The surface covered by this antibody Fv was a largely helical, positively charged face of Bacillus subtilis small ribosomal subunit protein bS20. Lysines and arginines surrounded a small hydrophobic patch, and an adjoining loop carried a histidine.

Target: PNIKSAIKRTKTNNERRVHNATIKSAMRTAIKQVEASVANNEADKAKTALTEAAKRIDKAVKTGLVHKNTAARYKSRLAKKVNGLSA

Starting Fv: VH: EVQLVQSGAEVKKPGESLKISCKGSGYIFLDDGIGWVRQMPGKGLEWMGMIYPLDSDTRYSPSFQGQVTISADKSITTAYLQWSSLKASDTAMYYCARKNDSSNKYAFDPWGQGTLVTVSS VL: DIVMTQTPLSSPVTLGQPASISCRSSQSLVDSDGYTYLSWLQQRPGQPPRLLIYKVSNRFSGVPDRFSGSGAGTDFTLKISRVEAEDVGVYYCMQLTEDPPTFGGGTKVEIK

In silico complex, binder last:
Amino acid sequence: PNIKSAIKRTKTNNERRVHNATIKSAMRTAIKQVEASVANNEADKAKTALTEAAKRIDKAVKTGLVHKNTAARYKSRLAKKVNGLSA
Amino acid sequence: EVQLVQSGAEVKKPGESLKISCKGSGYIFLDDGIGWVRQMPGKGLEWMGMIYPLDSDTRYSPSFQGQVTISADKSITTAYLQWSSLKASDTAMYYCARKNDSSNKYAFDPWGQGTLVTVSS
Amino acid sequence: DIVMTQTPLSSPVTLGQPASISCRSSQSLVDSDGYTYLSWLQQRPGQPPRLLIYKVSNRFSGVPDRFSGSGAGTDFTLKISRVEAEDVGVYYCMQLTEDPPTFGGGTKVEIK
């Protein structure tokens, strides 16, 4: 019957859920790292963190976990904070 | 289960300050926005503004800009709506709602139970 | 802001009969990604709003299949195929395509 298929679908769904949670967690961590670097007035670290955050945000959009408008909002705000250090 | 639990009803006088709360549980608070909605007695729903807890970005409807303050405390997964000086016209039910920011849903769910604010006049 | 207009304001319905609620937006709700971010909310007497339908026609988890949404562009409809006593309340459409989010004025469904 379909019991074996149901078990397989359950495992695949769980693996996708864990993978998606990892993508979102990496995005959150990258955003926090930009903010921490800006708060510590560490311009070089902030620029490096911004590049990594943009990458993680873009991956979250590509996978459908974050809406493109939300992503654009994060990127714009982070860039402004980092640029404020370099002035 | 994703839940938003709001602080209890308030009876206040004009000119008093007030801060009401909305505590989220059952989801990662930093992942989604929290919006605030006013419902005046016998009236429809009005979007007041929202906060995105991860970066503390706060947006206001033009009608409510300067009238209230929206904030959040990440450590206790709680969003706030605050008045510095209440008016009788602030008498209403106030709801918080989670904005699911995923492309799959992109909708407000769940909603808090509401906080009735009565300003004596 | 996008203005959302609902009709009728009140819809008294005999139990077991259909109800149909219309929502019209002042501009297209189709986003640049091709999706339409139109939701329907239900507010039962004395209760908070709850999500019924998102993205025009997707029923939210736990919503009975007698609720269906349809429409495109600027014109949208919520239908209740057979109204039950628990369906009494006010129904709102809501758009999230453009900031700020905006609501329709509401439609009261009541039993006559």

All structures and binding effects described here came from computation, not experiment. Binder residues are marked HC (heavy chain) or LC (light chain), unmarked residues are the target's, and numbering runs sequentially along each chain.

In the starting model, CDR-H1 met K24 and R28, while CDR-H2 covered I31, R73, Y74 and R77. CDR-H3 followed the loop from G64 to H67, and CDR-L1 reached H67 and K68. This design was the first baseline.

The first candidate, HC L54K + HC D55T + HC S103Q, was predicted to bind far more weakly. HC L54 had rested on the hydrophobic patch, HC D55 had paired with R73 and R77, and HC S103 had touched G64. No reliable pose emerged. Adding positive charge and removing an acid probably suited this basic surface poorly, though the three effects could not be separated.

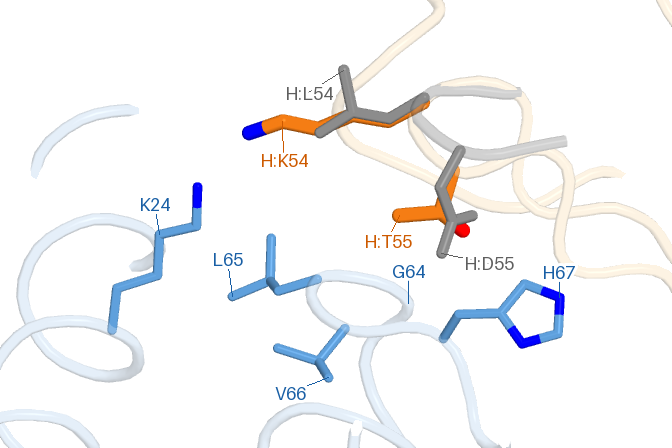
HC D55T + HC L54K, with the old binder laid onto the new pose near K24 and G64 to H67; old side chains are gray, new ones orange and target residues blue. The close-ups each come from a single predicted structure, whose polar contacts are dashed; a bond that most other predictions lack is treated as absent in the text.

HC D57E + HC D101L + LC D33G was predicted to be tolerated, leaving the baseline in place. The longer acid at HC 57 kept the salt bridges to R73 and R77. Leucine at HC 101 lost the hydrogen bond to T70 but retained the one to H67, which ran between backbones. Glycine at LC 33 gave up most of the contact with K68.

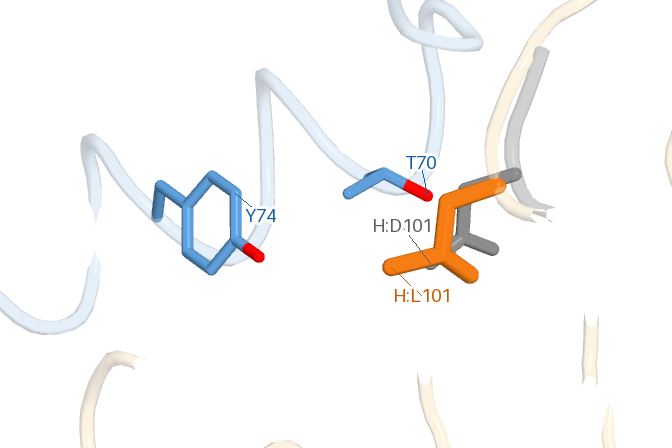
HC D101L beside T70 and Y74.

HC S103V slightly outperformed the baseline in silico and replaced it. Valine preserved serine's backbone hydrogen bond and contact with G64 and also reached H67, suggesting that a small branched side chain fitted the loop more snugly. Nearby, HC S102 came to rest on L65, and LC D31 replaced LC Y37 as a hydrogen-bond partner of H67.

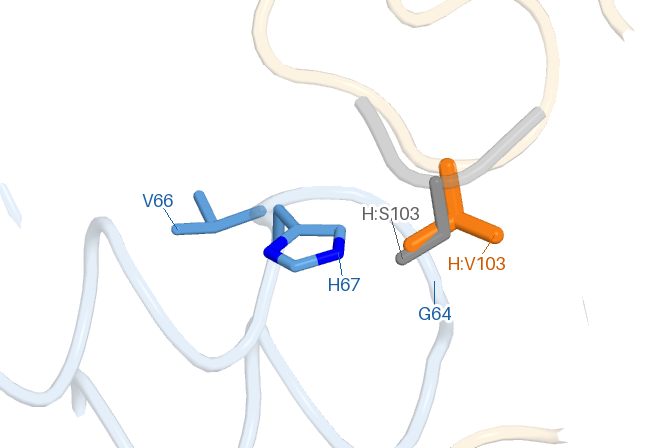
HC S103V with G64, V66 and H67.

HC K105L + LC V30L + LC L96T was predicted to bind more tightly, and all three changes were carried forward. None of these positions touched the target consistently, before or after, although HC S102 gained a hydrogen bond to the G64 backbone. Removing a lysine may have eased repulsion from the basic target, or the loops may have settled differently; no single change could be credited.

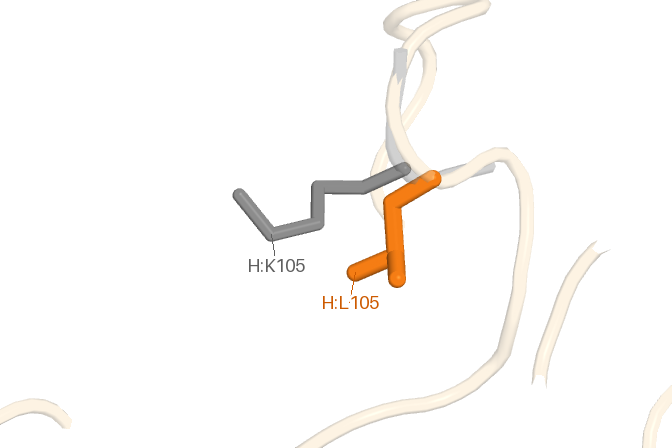
HC K105L, with no target residue close enough to draw.

HC L54I + HC D55F + LC Y37S underperformed in silico. Isoleucine kept I31 and Y74 but lost R28 and K32. Phenylalanine lay against I31, Y74 and L78, at the price of aspartate's salt bridges to R73 and R77, and serine no longer reached H67. The added hydrophobic contact and new LC salt bridges elsewhere apparently could not repay these losses.

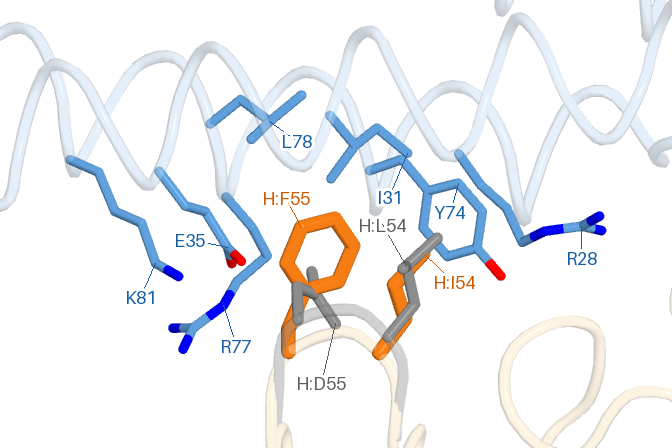
HC D55F + HC L54I among R28, I31, Y74, R77 and L78.

With HC I28T, predicted binding was essentially unchanged, and the baseline stayed. Threonine leaned on R28 as isoleucine had, and HC L30 also made contact there. A smaller, more polar branched residue seemed to serve equally well.

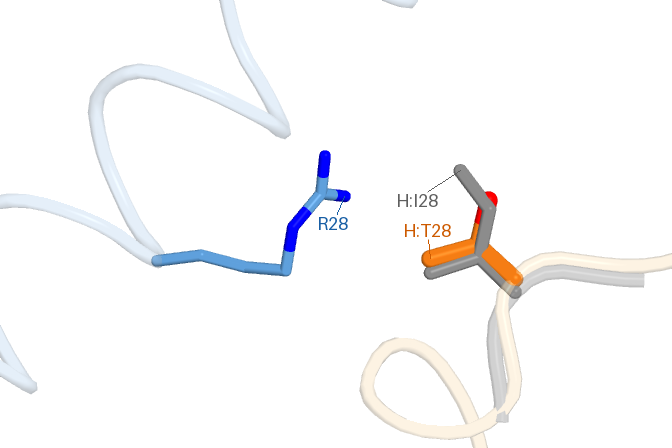
HC I28T next to R28.

HC A107G was predicted to be advantageous and entered the baseline. Neither alanine nor glycine made lasting contact with the target, and the hydrogen bond from HC S102 to G64 disappeared, so the contacts did not explain the gain. Glycine's greater backbone freedom may have helped CDR-H3 adopt a favorable shape.

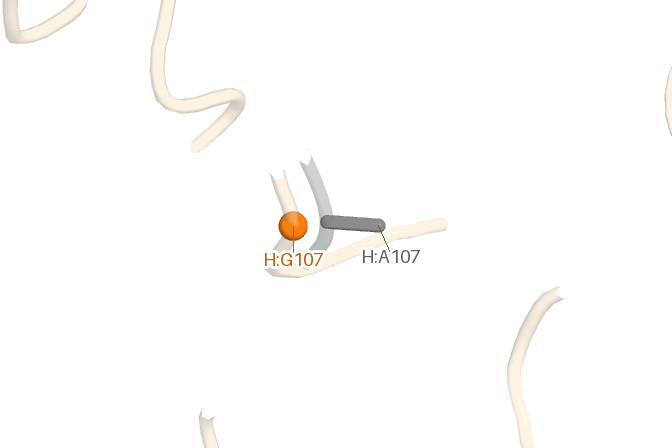
HC A107G, with no target residue in drawing range.

Much weaker binding was predicted for HC L54F + HC Y106L + LC D31S. In the baseline, HC L54 had nestled among R28, I31, K32 and Y74, HC Y106 had lain against H67, and LC D31 had bonded to H67 and K68. The candidate could not be placed with confidence, perhaps because the helical patch and the loop were disturbed together.

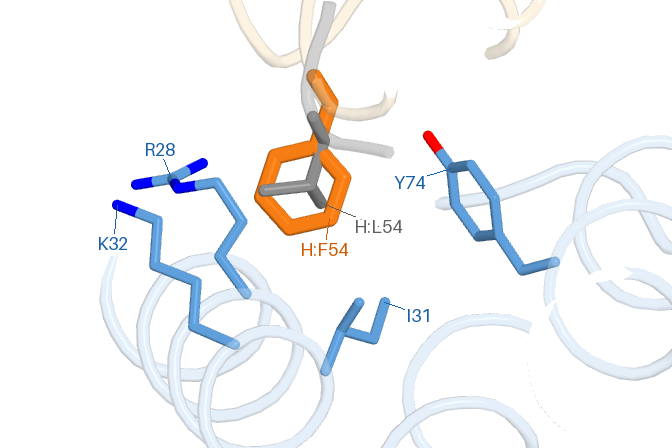
HC L54F amid R28, I31, K32 and Y74.

HC Y52D was predicted to be damaging. Tyrosine had rested on R73, whereas aspartate hydrogen-bonded to Y74 and formed a salt bridge with R77. Meanwhile, HC D55 lost its salt bridge to R73 and its backbone hydrogen bond to R77, and HC R59 and HC K99 came near R77 and R73, respectively. Even on a basic surface, an extra acid could apparently upset an existing charge network.

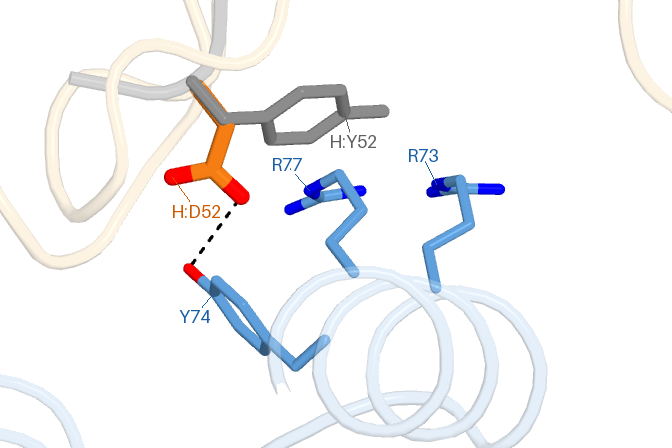
HC Y52D with R73, Y74 and R77.

HC D57Y + HC Y106S + LC Y37Q underperformed badly in silico. It removed an acid that had paired with R73 and R77, along with both tyrosines lying against H67. Either loss could have mattered, but the modelled pose was too uncertain to reveal new contacts.

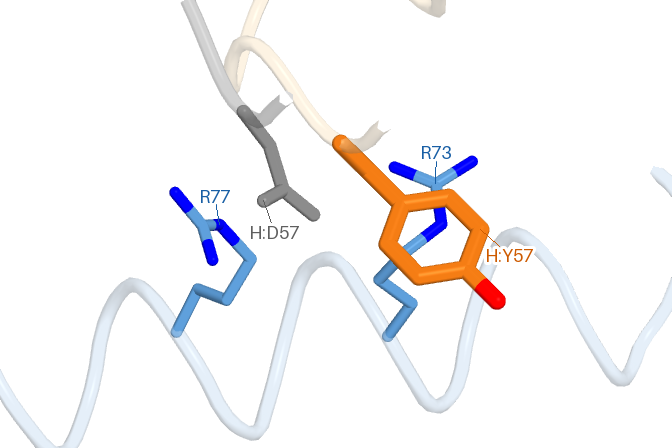
HC D57Y near R73 and R77.

On its own, HC Y106Q was predicted to bind far more weakly. Glutamine still touched H67, so the pattern of contacts did not account for the drop. A plausible reading was that the broad, rigid tyrosine ring fitted against histidine, or supported CDR-H3, in a way that a flexible amide could not.

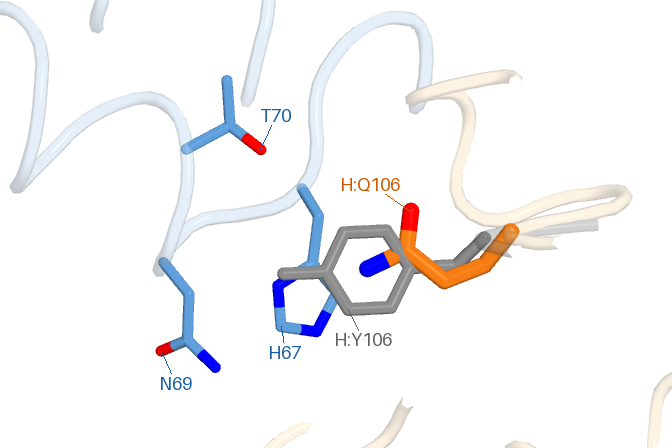
HC Y106Q beside H67, N69 and T70.

HC S56E was neutral in silico and was not retained. Both serine and glutamate only grazed R77, so the added charge was probably too poorly placed to help.

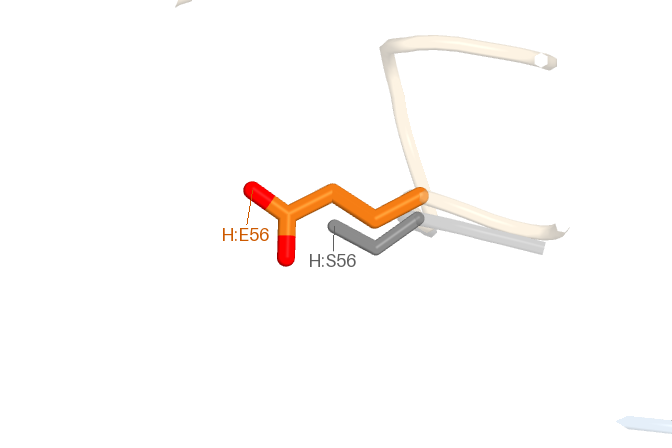
HC S56E, with no target residue near enough to appear.

HC D55Y + HC Y106T + LC S32W was predicted to be severely damaging. The original residues had supplied salt bridges to R73 and R77, ring contact with H67 and a hydrogen bond to K68, respectively. No dependable pose showed what replaced them. Given the glutamine result, losing HC Y106 might have been enough, leaving the cost of the two bulky additions unclear.

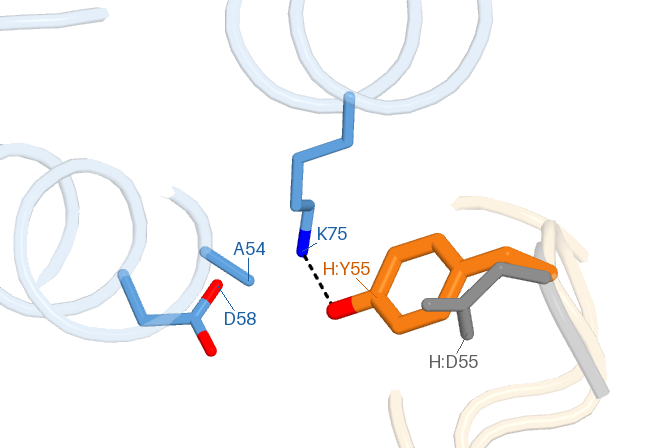
HC D55Y, with the old binder superimposed on the new pose, near A54, D58 and K75.

For HC L54R + HC D57Y + HC S102W, predicted binding fell steeply. The old side chains had met the hydrophobic patch, the R73 and R77 pair, and L65, while the new contacts could not be trusted. As in the first candidate, a positive charge at HC 54 accompanied the loss of a nearby acid, making electrostatic repulsion a reasonable suspect.

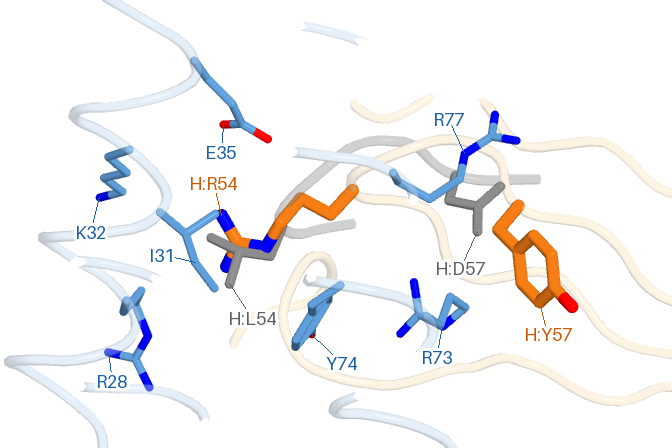
HC L54R + HC D57Y with R28, I31, K32, R73, Y74 and R77.

HC D57E + HC D101L + HC Y106S greatly underperformed the baseline in silico. Glutamate kept its arginine partners, and leucine kept the backbone bond to H67 while losing T70. Serine lost hold of H67, although HC L105 moved against it. Because the first two changes had been tolerated in an earlier combination, the missing tyrosine was the likeliest cause.

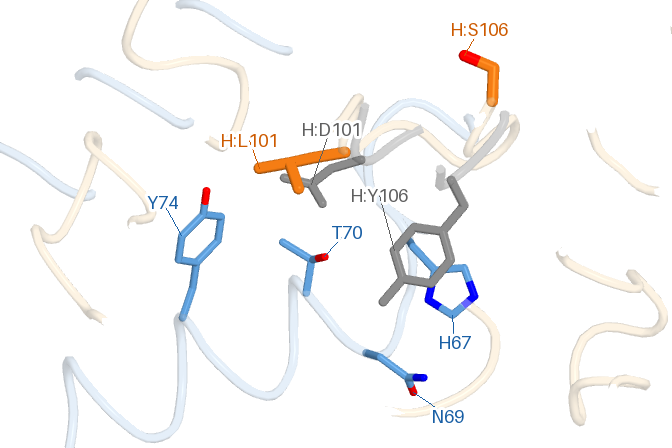
HC D101L + HC Y106S near H67, N69, T70 and Y74.

HC V103Q was predicted to bind much more weakly. Valine had fitted against G64 and H67, with a backbone hydrogen bond to G64; glutamine yielded no credible pose. Since serine and valine had both been accommodated, length seemed a likelier problem than polarity alone. The same glutamine may have contributed to the first candidate's decline.

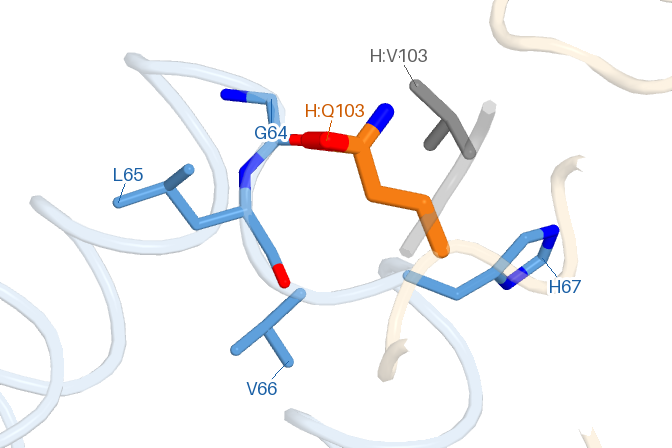
HC V103Q beside G64, L65, V66 and H67.

The best design overall carried HC S103V + HC K105L + HC A107G + LC V30L + LC L96T. It was predicted to bind far more tightly than the starting Fv, with moderate confidence in the modelled interface.

Final Fv: VH: EVQLVQSGAEVKKPGESLKISCKGSGYIFLDDGIGWVRQMPGKGLEWMGMIYPLDSDTRYSPSFQGQVTISADKSITTAYLQWSSLKASDTAMYYCARKNDSVNLYGFDPWGQGTLVTVSS VL: DIVMTQTPLSSPVTLGQPASISCRSSQSLLDSDGYTYLSWLQQRPGQPPRLLIYKVSNRFSGVPDRFSGSGAGTDFTLKISRVEAEDVGVYYCMQTTEDPPTFGGGTKVEIK

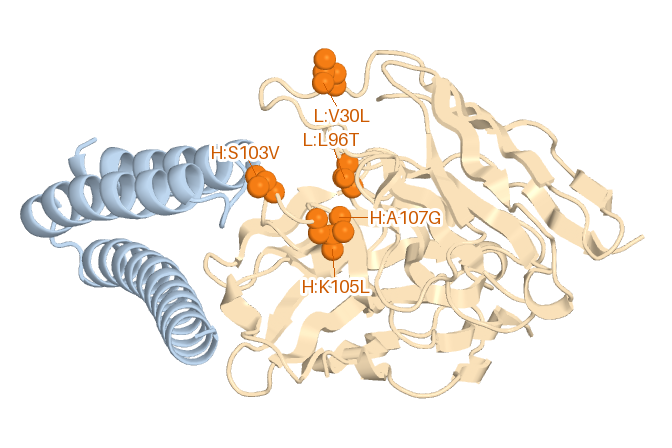
The whole final complex, with the target pale blue, the binder pale orange and side chains differing from the start as orange spheres.

Taken together, the predictions favored a binder that held both the helices and the loop. On the helices, this meant leucine at HC 54 against I31 and Y74, tyrosine at HC 52 against R73, and acids at HC 55 and HC 57 facing R73 and R77, with either aspartate or glutamate serving at HC 57. The evidence for HC 54, 55 and 57 came only from combined changes. At the loop, the clearest preferences were tyrosine at HC 106 and a compact residue, ideally valine, at HC 103, accompanied by backbone hydrogen bonds to G64 and H67 and by CDR-L1 contacts with H67 and K68.

Away from direct contact, the predictions favored glycine at HC 107 and, as a group, leucines at HC 105 and LC 30 with threonine at LC 96. They disfavored replacing HC Y106, putting glutamine at HC 103, crowding another acid into HC 52, and combinations that added positive charge to CDR-H2 or stripped it of an existing acid.